The starting design was a nanobody set against a helical face of an Hpt domain protein from Rhodobacterales.

Target sequence: MIDWDRVRNLRDEIGADAFEEVVDLFLEEVQTEIDRLRAPREALDIEGQLHFLKGSALNLGFIAFSDLCHAGEAAAAAGQGGRVDLTEILCCFEQSKAAFLAGLTAEVMAA

Starting nanobody: EVQLVESGGGLVQPGRSLTLSCAASGFTVSLYIMGWYRQAPGKQRELVAAILKERIKYIDSVRGRFTISRDNAKNSIYLQMNSLRPEDTALYYCARLWGFEDSEDNVAYWGQGTQVTVSS

The two are predicted to dock like this:
């Protein structure tokens, strides 16, 4: 669900002193975009929104969620955006976020 | 709406200098990882430099010649390019980034690009 090696790599790249602030900003932006996905399907730019979520999710280590975003982005690019299971994507995000927050201290910050 | 607008590209002789500018709107540059990518003819886009607060990264081929900087009052970043070489010829993109690693998946937003051509 969470790739903690990637999360630790992010911490090492940006520095331990900036890490917490950057993670908070990333989570806020991802949550905002997730909330936009709850709009009526005809108002969505599914391909563009899932592309954004894929990149941000990958750096937060949300590997299962990023894989779903990648698959949905590909489907939308092929003209099959109406078949993308947004409920599954949203559910996976909530599970990933809960796992990330539950494990963040033990896996990354306590060291 | 997030927008990144590059300027300052052009045709210059080897050994000369250029300064690229990127004006950002829709967000505050000082709060995010910002950087420059470039795409040489026939190549993949590659990271050139990135900045967050005091943390700065350059790829080896530009270290000592290029300087990335940020002007928070103008909500802009810059790339000062000195001692330009023909191999620096590329389309240069301003980017807001999710990380410092050289990967297009780390790019949250791309600018449109500004062309730099270094030729006799």

CDR3 supplied much of the interface (numbering is sequential along each chain, not by an antibody scheme). Its W98 lay among target F26, F52, G55, S56 and N59, while R96 formed a salt bridge with target E29 and N106 hydrogen-bonded to target N59. Y32 of CDR1 also engaged target E29, and CDR2 met target D12, I14, A18 and E21. All structures and binding outcomes described here were computed rather than measured. Each design was made from, and compared with, the best one so far, called the template.

Under W98F, predicted binding to the target was worse. Phenylalanine kept an aromatic ring in CDR3, but the nanobody could no longer be placed reliably. The smaller ring probably could not span the surface that tryptophan covered between target F26, F52 and N59.

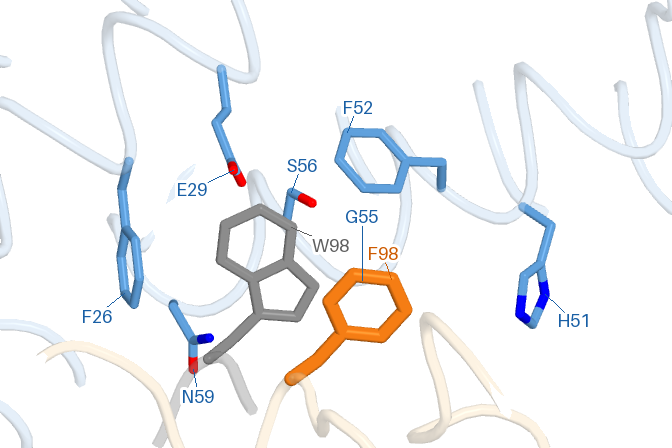
W98F beside target F26, F52 and N59, with the old side chain gray, the new one orange and target residues blue. Only one of the repeated predictions is pictured each time, with dashes for its possible hydrogen bonds; the text counts only contacts that most of the models share.

The binder with G99S was expected to bind about as avidly as the template. Glycine in CDR3 had only grazed target E13 and N59, whereas serine hydrogen-bonded to the latter. However, binder Y32 lost its hydrogen bond and packing with target E29, which may have cancelled the gain. The change was not kept.

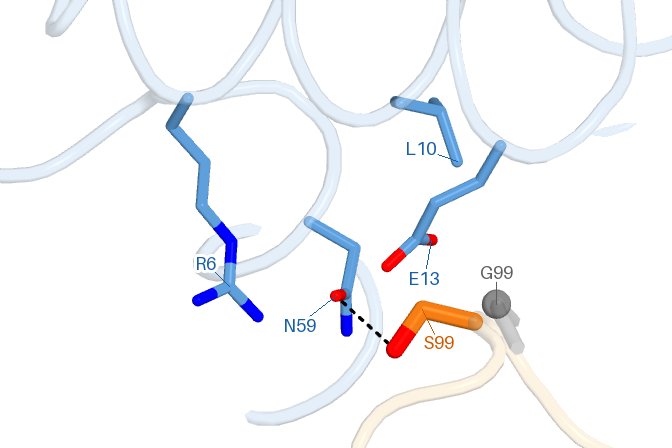
G99S with target E13 and N59.

For R55K, the prediction was essentially flat. Arginine in CDR2 had hydrogen-bonded to the backbone of target D12, and lysine rested against target I14 instead. With the positive charge preserved, this seemed an even trade, and arginine stayed.

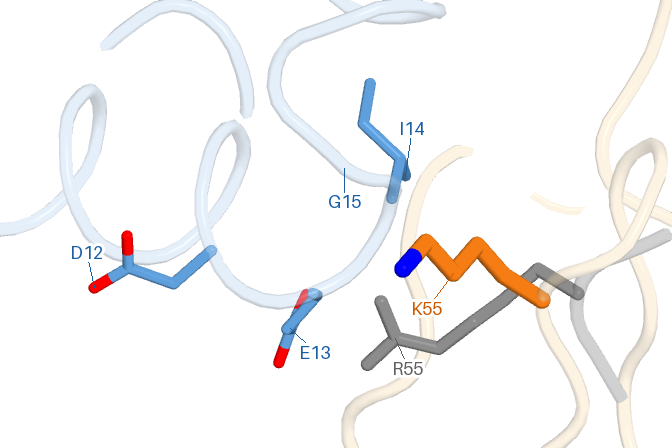
R55K with target D12 and I14.

With K53R/G99D, modelled binding was far worse. Binder K53 had lain against target A18 and paired with target E21, but the variant found no dependable pose. Aspartate at binder position 99 may have been repelled by target E13, although its effect could not be separated from that of the arginine.

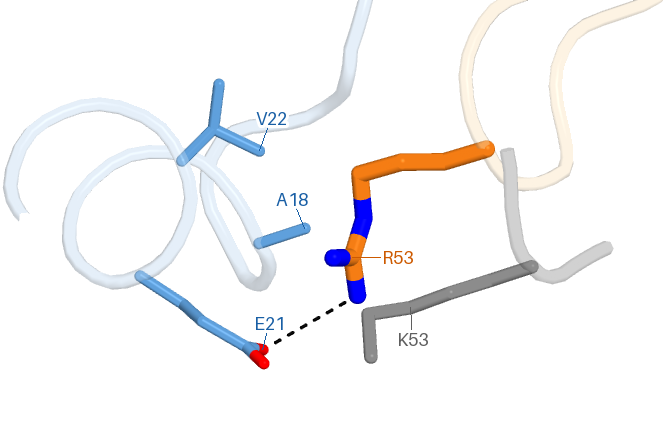
K53R with target A18, E21 and V22.

The design carrying G99W was predicted to bind far less avidly than the template. Its position on the target was uncertain. Glycine had sat close to target E13 and N59, where there was probably too little room for an indole ring.

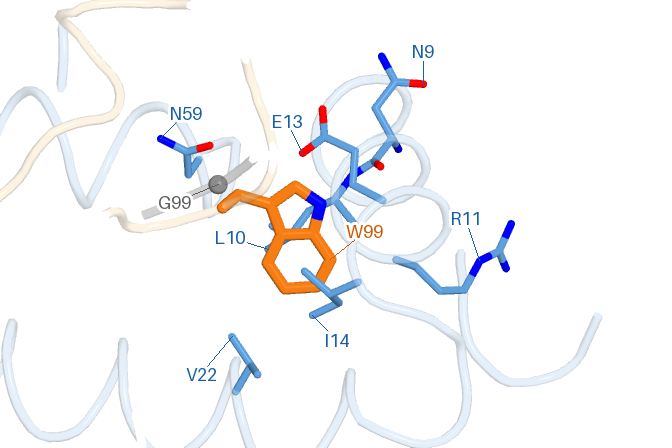
G99W laid onto the template's pose, with target L10, E13, I14 and N59.

The computed call for W98T was sharply down. No trustworthy complex emerged, and a short, polar threonine presumably could not replace the broad ring surface that had met target F26 and F52.

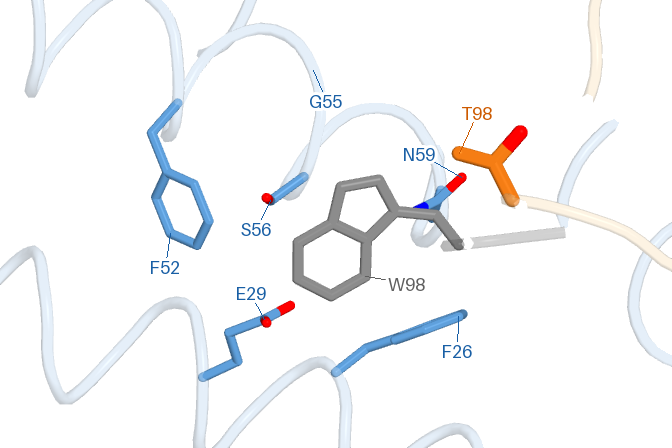
W98T with target F26, F52 and N59.

Under L31I, predicted binding was largely unaffected. Leucine in CDR1 had made only glancing contact with target E21 and L25, while isoleucine settled against the latter. Closer hydrophobic contact here brought no evident benefit, so the starting design remained the template.

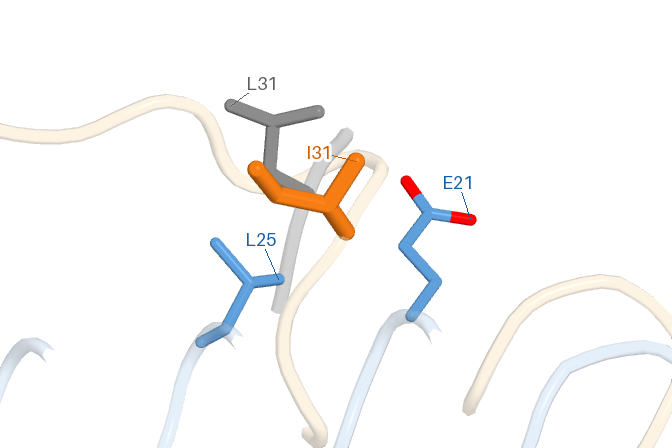
L31I with target E21 and L25.

The binder with L97G/W98I was expected to hold the target far more weakly than the template did. Binder L97 had only brushed target F26, whereas W98 had been extensively engaged, and the variant had no well-defined placement. Loss of the indole was the likelier cause, given the earlier changes there, but glycine may also have loosened CDR3.

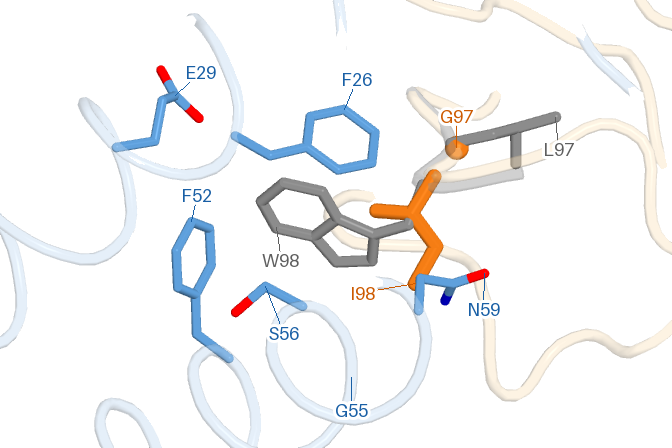
L97G/W98I laid onto the template's pose, with target F26, F52 and N59.

For L31K, predicted binding was up, and this design became the template. Leucine had skimmed target E21 and L25, and lysine skimmed only the latter, while binder W98 gained packing against target E29. The lysine's own contacts did not explain the gain, though a positive charge may have suited the acidic surroundings.

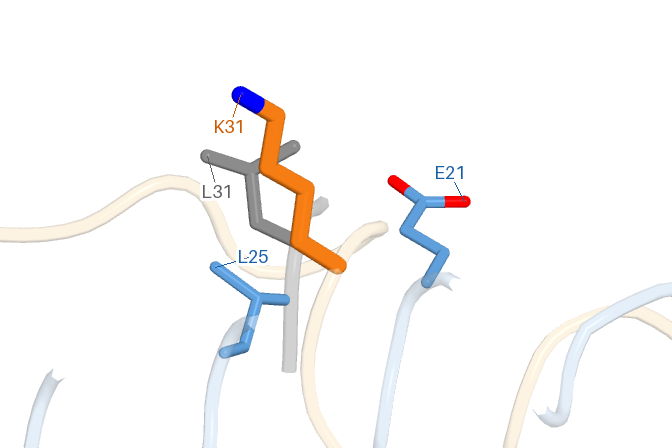
L31K with target E21 and L25.

Under Y32M, modelled binding was better, and the change was carried forward. Tyrosine's hydrogen bond to target E29 gave way to methionine packing against target L25. Binder K31 also closed onto that leucine, and binder D105 onto target L58. A flexible, nonpolar side chain apparently served this part of CDR1 better than the hydrogen-bonding ring had.

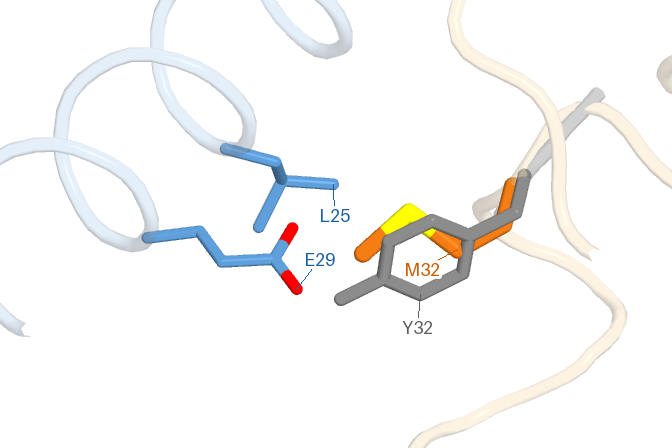
Y32M with target L25 and E29.

The design with G99S, now made alongside K31 and M32, was predicted to bind more avidly than the template and replaced it. Serine again turned glycine's faint contact with target N59 into a hydrogen bond, although binder W98 lost its packing against target E29. This time there were no binder Y32 contacts to forfeit, which may explain why a previously neutral change helped.

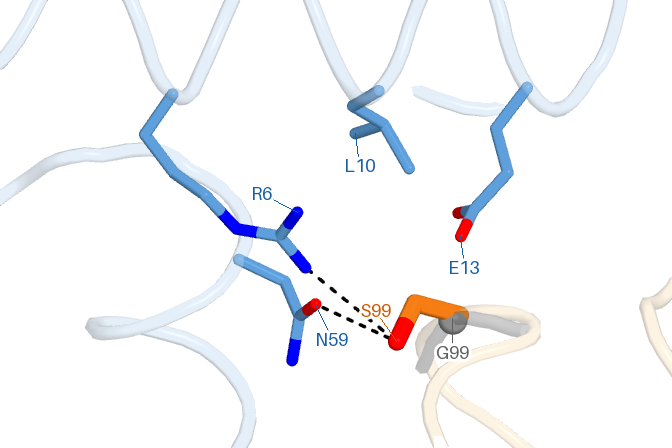
G99S with target R6, L10, E13 and N59.

For M32G, the prediction was a steep fall in binding. Methionine had nestled against target L25, which glycine scarcely reached. Binder K31 also lost its packing there, R55 its hydrogen bond to the backbone of target I14, and W98 its packing against target G55, though it regained target E29. The methionine thus seemed to steady the interface well beyond its own contact.

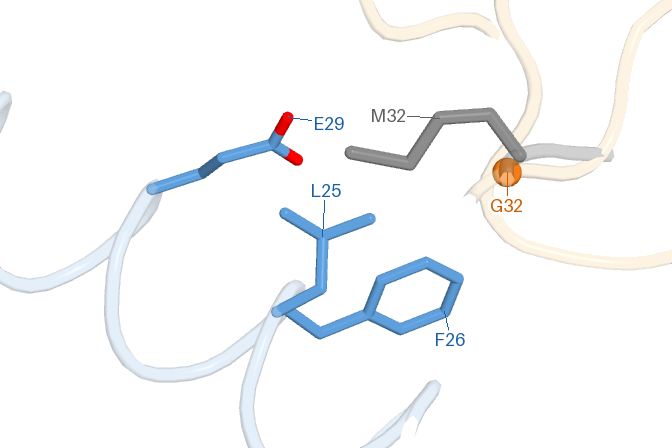
M32G with target L25, F26 and E29.

With S99I/N106S, computed binding was far worse. Both of the replaced CDR3 residues had hydrogen-bonded to target N59, and the variant could not be positioned with confidence. Isoleucine adds bulk and has no hydroxyl, while serine has less reach than asparagine, so either change or both could have been responsible.

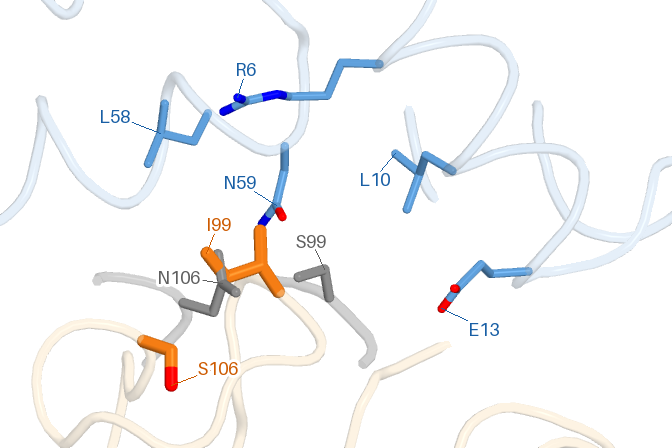
S99I/N106S with target E13, L58 and N59.

The binder with W98F, made on the current template, was expected to bind far less avidly. As before, the contacts around target F26 and F52 gave way to an uncertain pose. The changes accumulated elsewhere had evidently not relieved the dependence on tryptophan.

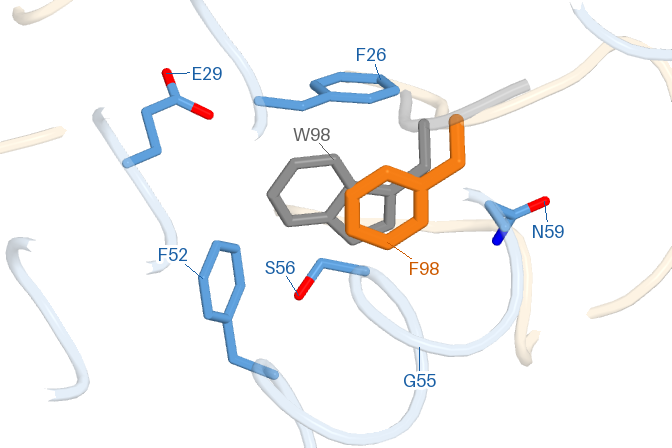
W98F with target F26, F52, G55 and S56.

The call for M32W was a large drop in predicted binding. Tryptophan kept methionine's contact with target L25 and extended to target F26 and E29, and binder R55 gained a hydrogen bond to the backbone of target D12. Yet binder L52 came away from target V22, and binder D105 from target L58. The bulky ring may have shifted the nanobody, adding local contact at the expense of overall fit.

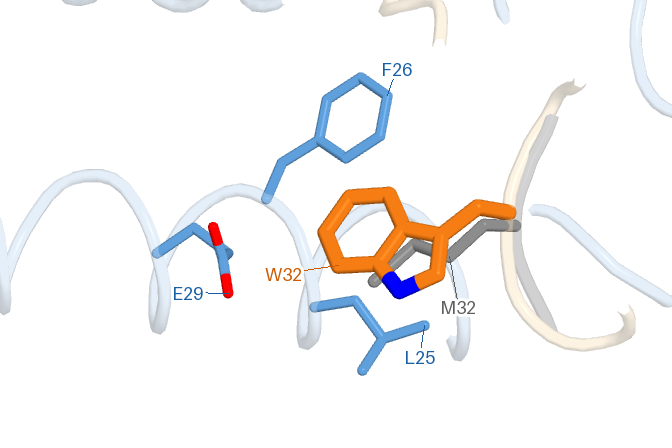
M32W with target L25, F26 and E29.

Under D105T/N106A, predicted binding was better, and both CDR3 changes entered the template. Threonine gave up aspartate's salt bridge with target K54, stayed against target L58 and made a backbone hydrogen bond to target N59. Alanine lost asparagine's hydrogen bond to that same residue and hardly touched it. Elsewhere, binder M32 reached target F26 and binder Y109 hydrogen-bonded to target E29, while binder F100 lost its packing against target I14. The loop may have settled more favorably, but neither change could be credited alone.

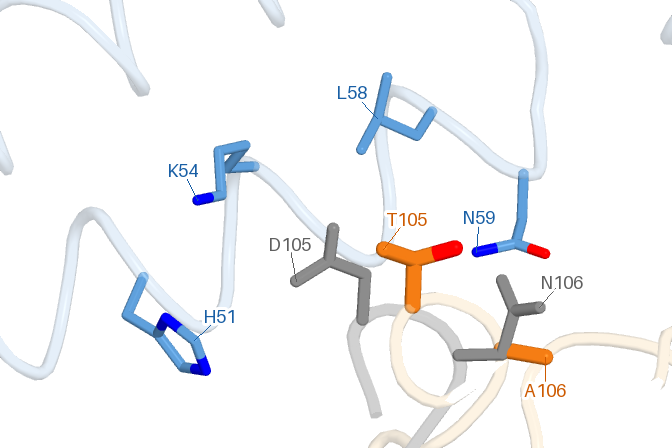
D105T/N106A with target K54, L58 and N59.

The design carrying A108W was modelled as binding far less avidly than the template. Alanine in CDR3 had lightly touched target F52, whereas tryptophan pressed against target F26, which binder M32 no longer packed against. In CDR2, K53 lost its packing with target A18 and R55 its hydrogen bond to the backbone of target I14. The ring probably displaced the methionine and tilted the binder.

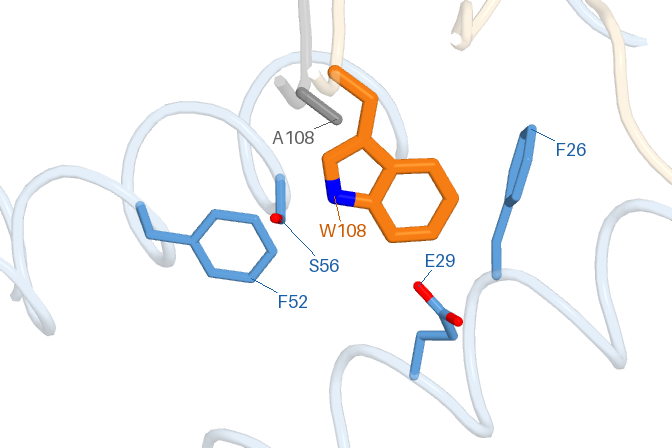
A108W with target F26 and F52.

For L52Q, predicted binding was steeply down. This CDR2 leucine had lain against target I14 and V22, and with glutamine no reliable complex was obtained. A polar amide was probably ill suited to aliphatic neighbors, whose side chains offer no hydrogen bonds in return for the water it would shed.

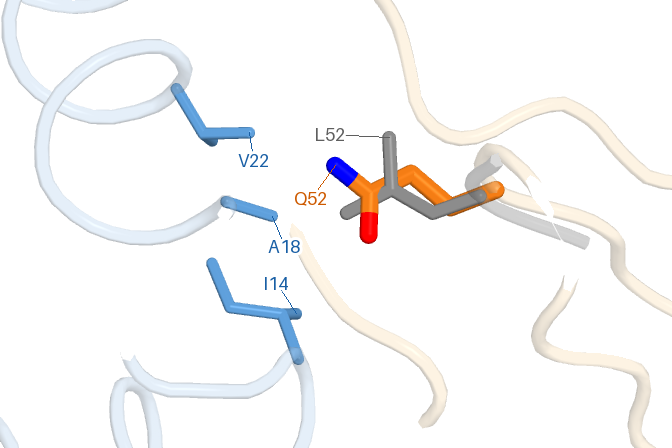
L52Q with target I14, A18 and V22.

The best design overall carried L31K/Y32M/G99S/D105T/N106A. It was predicted to bind far better than the starting nanobody, and its interface was modelled with confidence.

Final nanobody: EVQLVESGGGLVQPGRSLTLSCAASGFTVSKMIMGWYRQAPGKQRELVAAILKERIKYIDSVRGRFTISRDNAKNSIYLQMNSLRPEDTALYYCARLWSFEDSETAVAYWGQGTQVTVSS

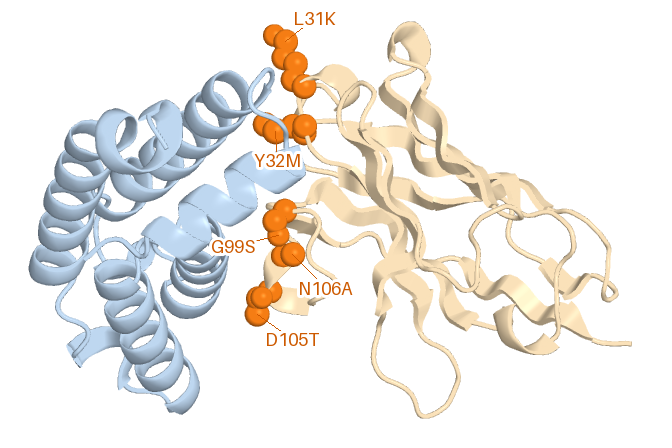
The final complex, with the target pale blue, the binder pale orange and side chains that differ from the start as orange spheres.

The predictions favored a binder built around well-fitted nonpolar contacts: tryptophan at position 98 against target F26, F52, G55, S56 and N59, leucine at 52 against target I14 and V22, and methionine at 32 against target L25 and F26. They preferred lysine at binder position 31 and, once K31 and M32 were present, a small hydrogen-bonding serine at 99 facing target N59. Threonine at 105 and alanine at 106 were favored as a pair, while arginine and lysine served about equally at 55. Around these positions, binder K53, R96 and E101 formed salt bridges with target E21, E29 and R6, respectively, although none of those binder residues was changed in isolation.

The predictions disfavored every tested replacement of binder W98, even an aromatic one, as well as a polar glutamine at 52 and removal of the side chain at 32. They also argued against adding bulk simply to gain contact, since tryptophan at binder position 32, 99 or 108 greatly weakened modelled binding.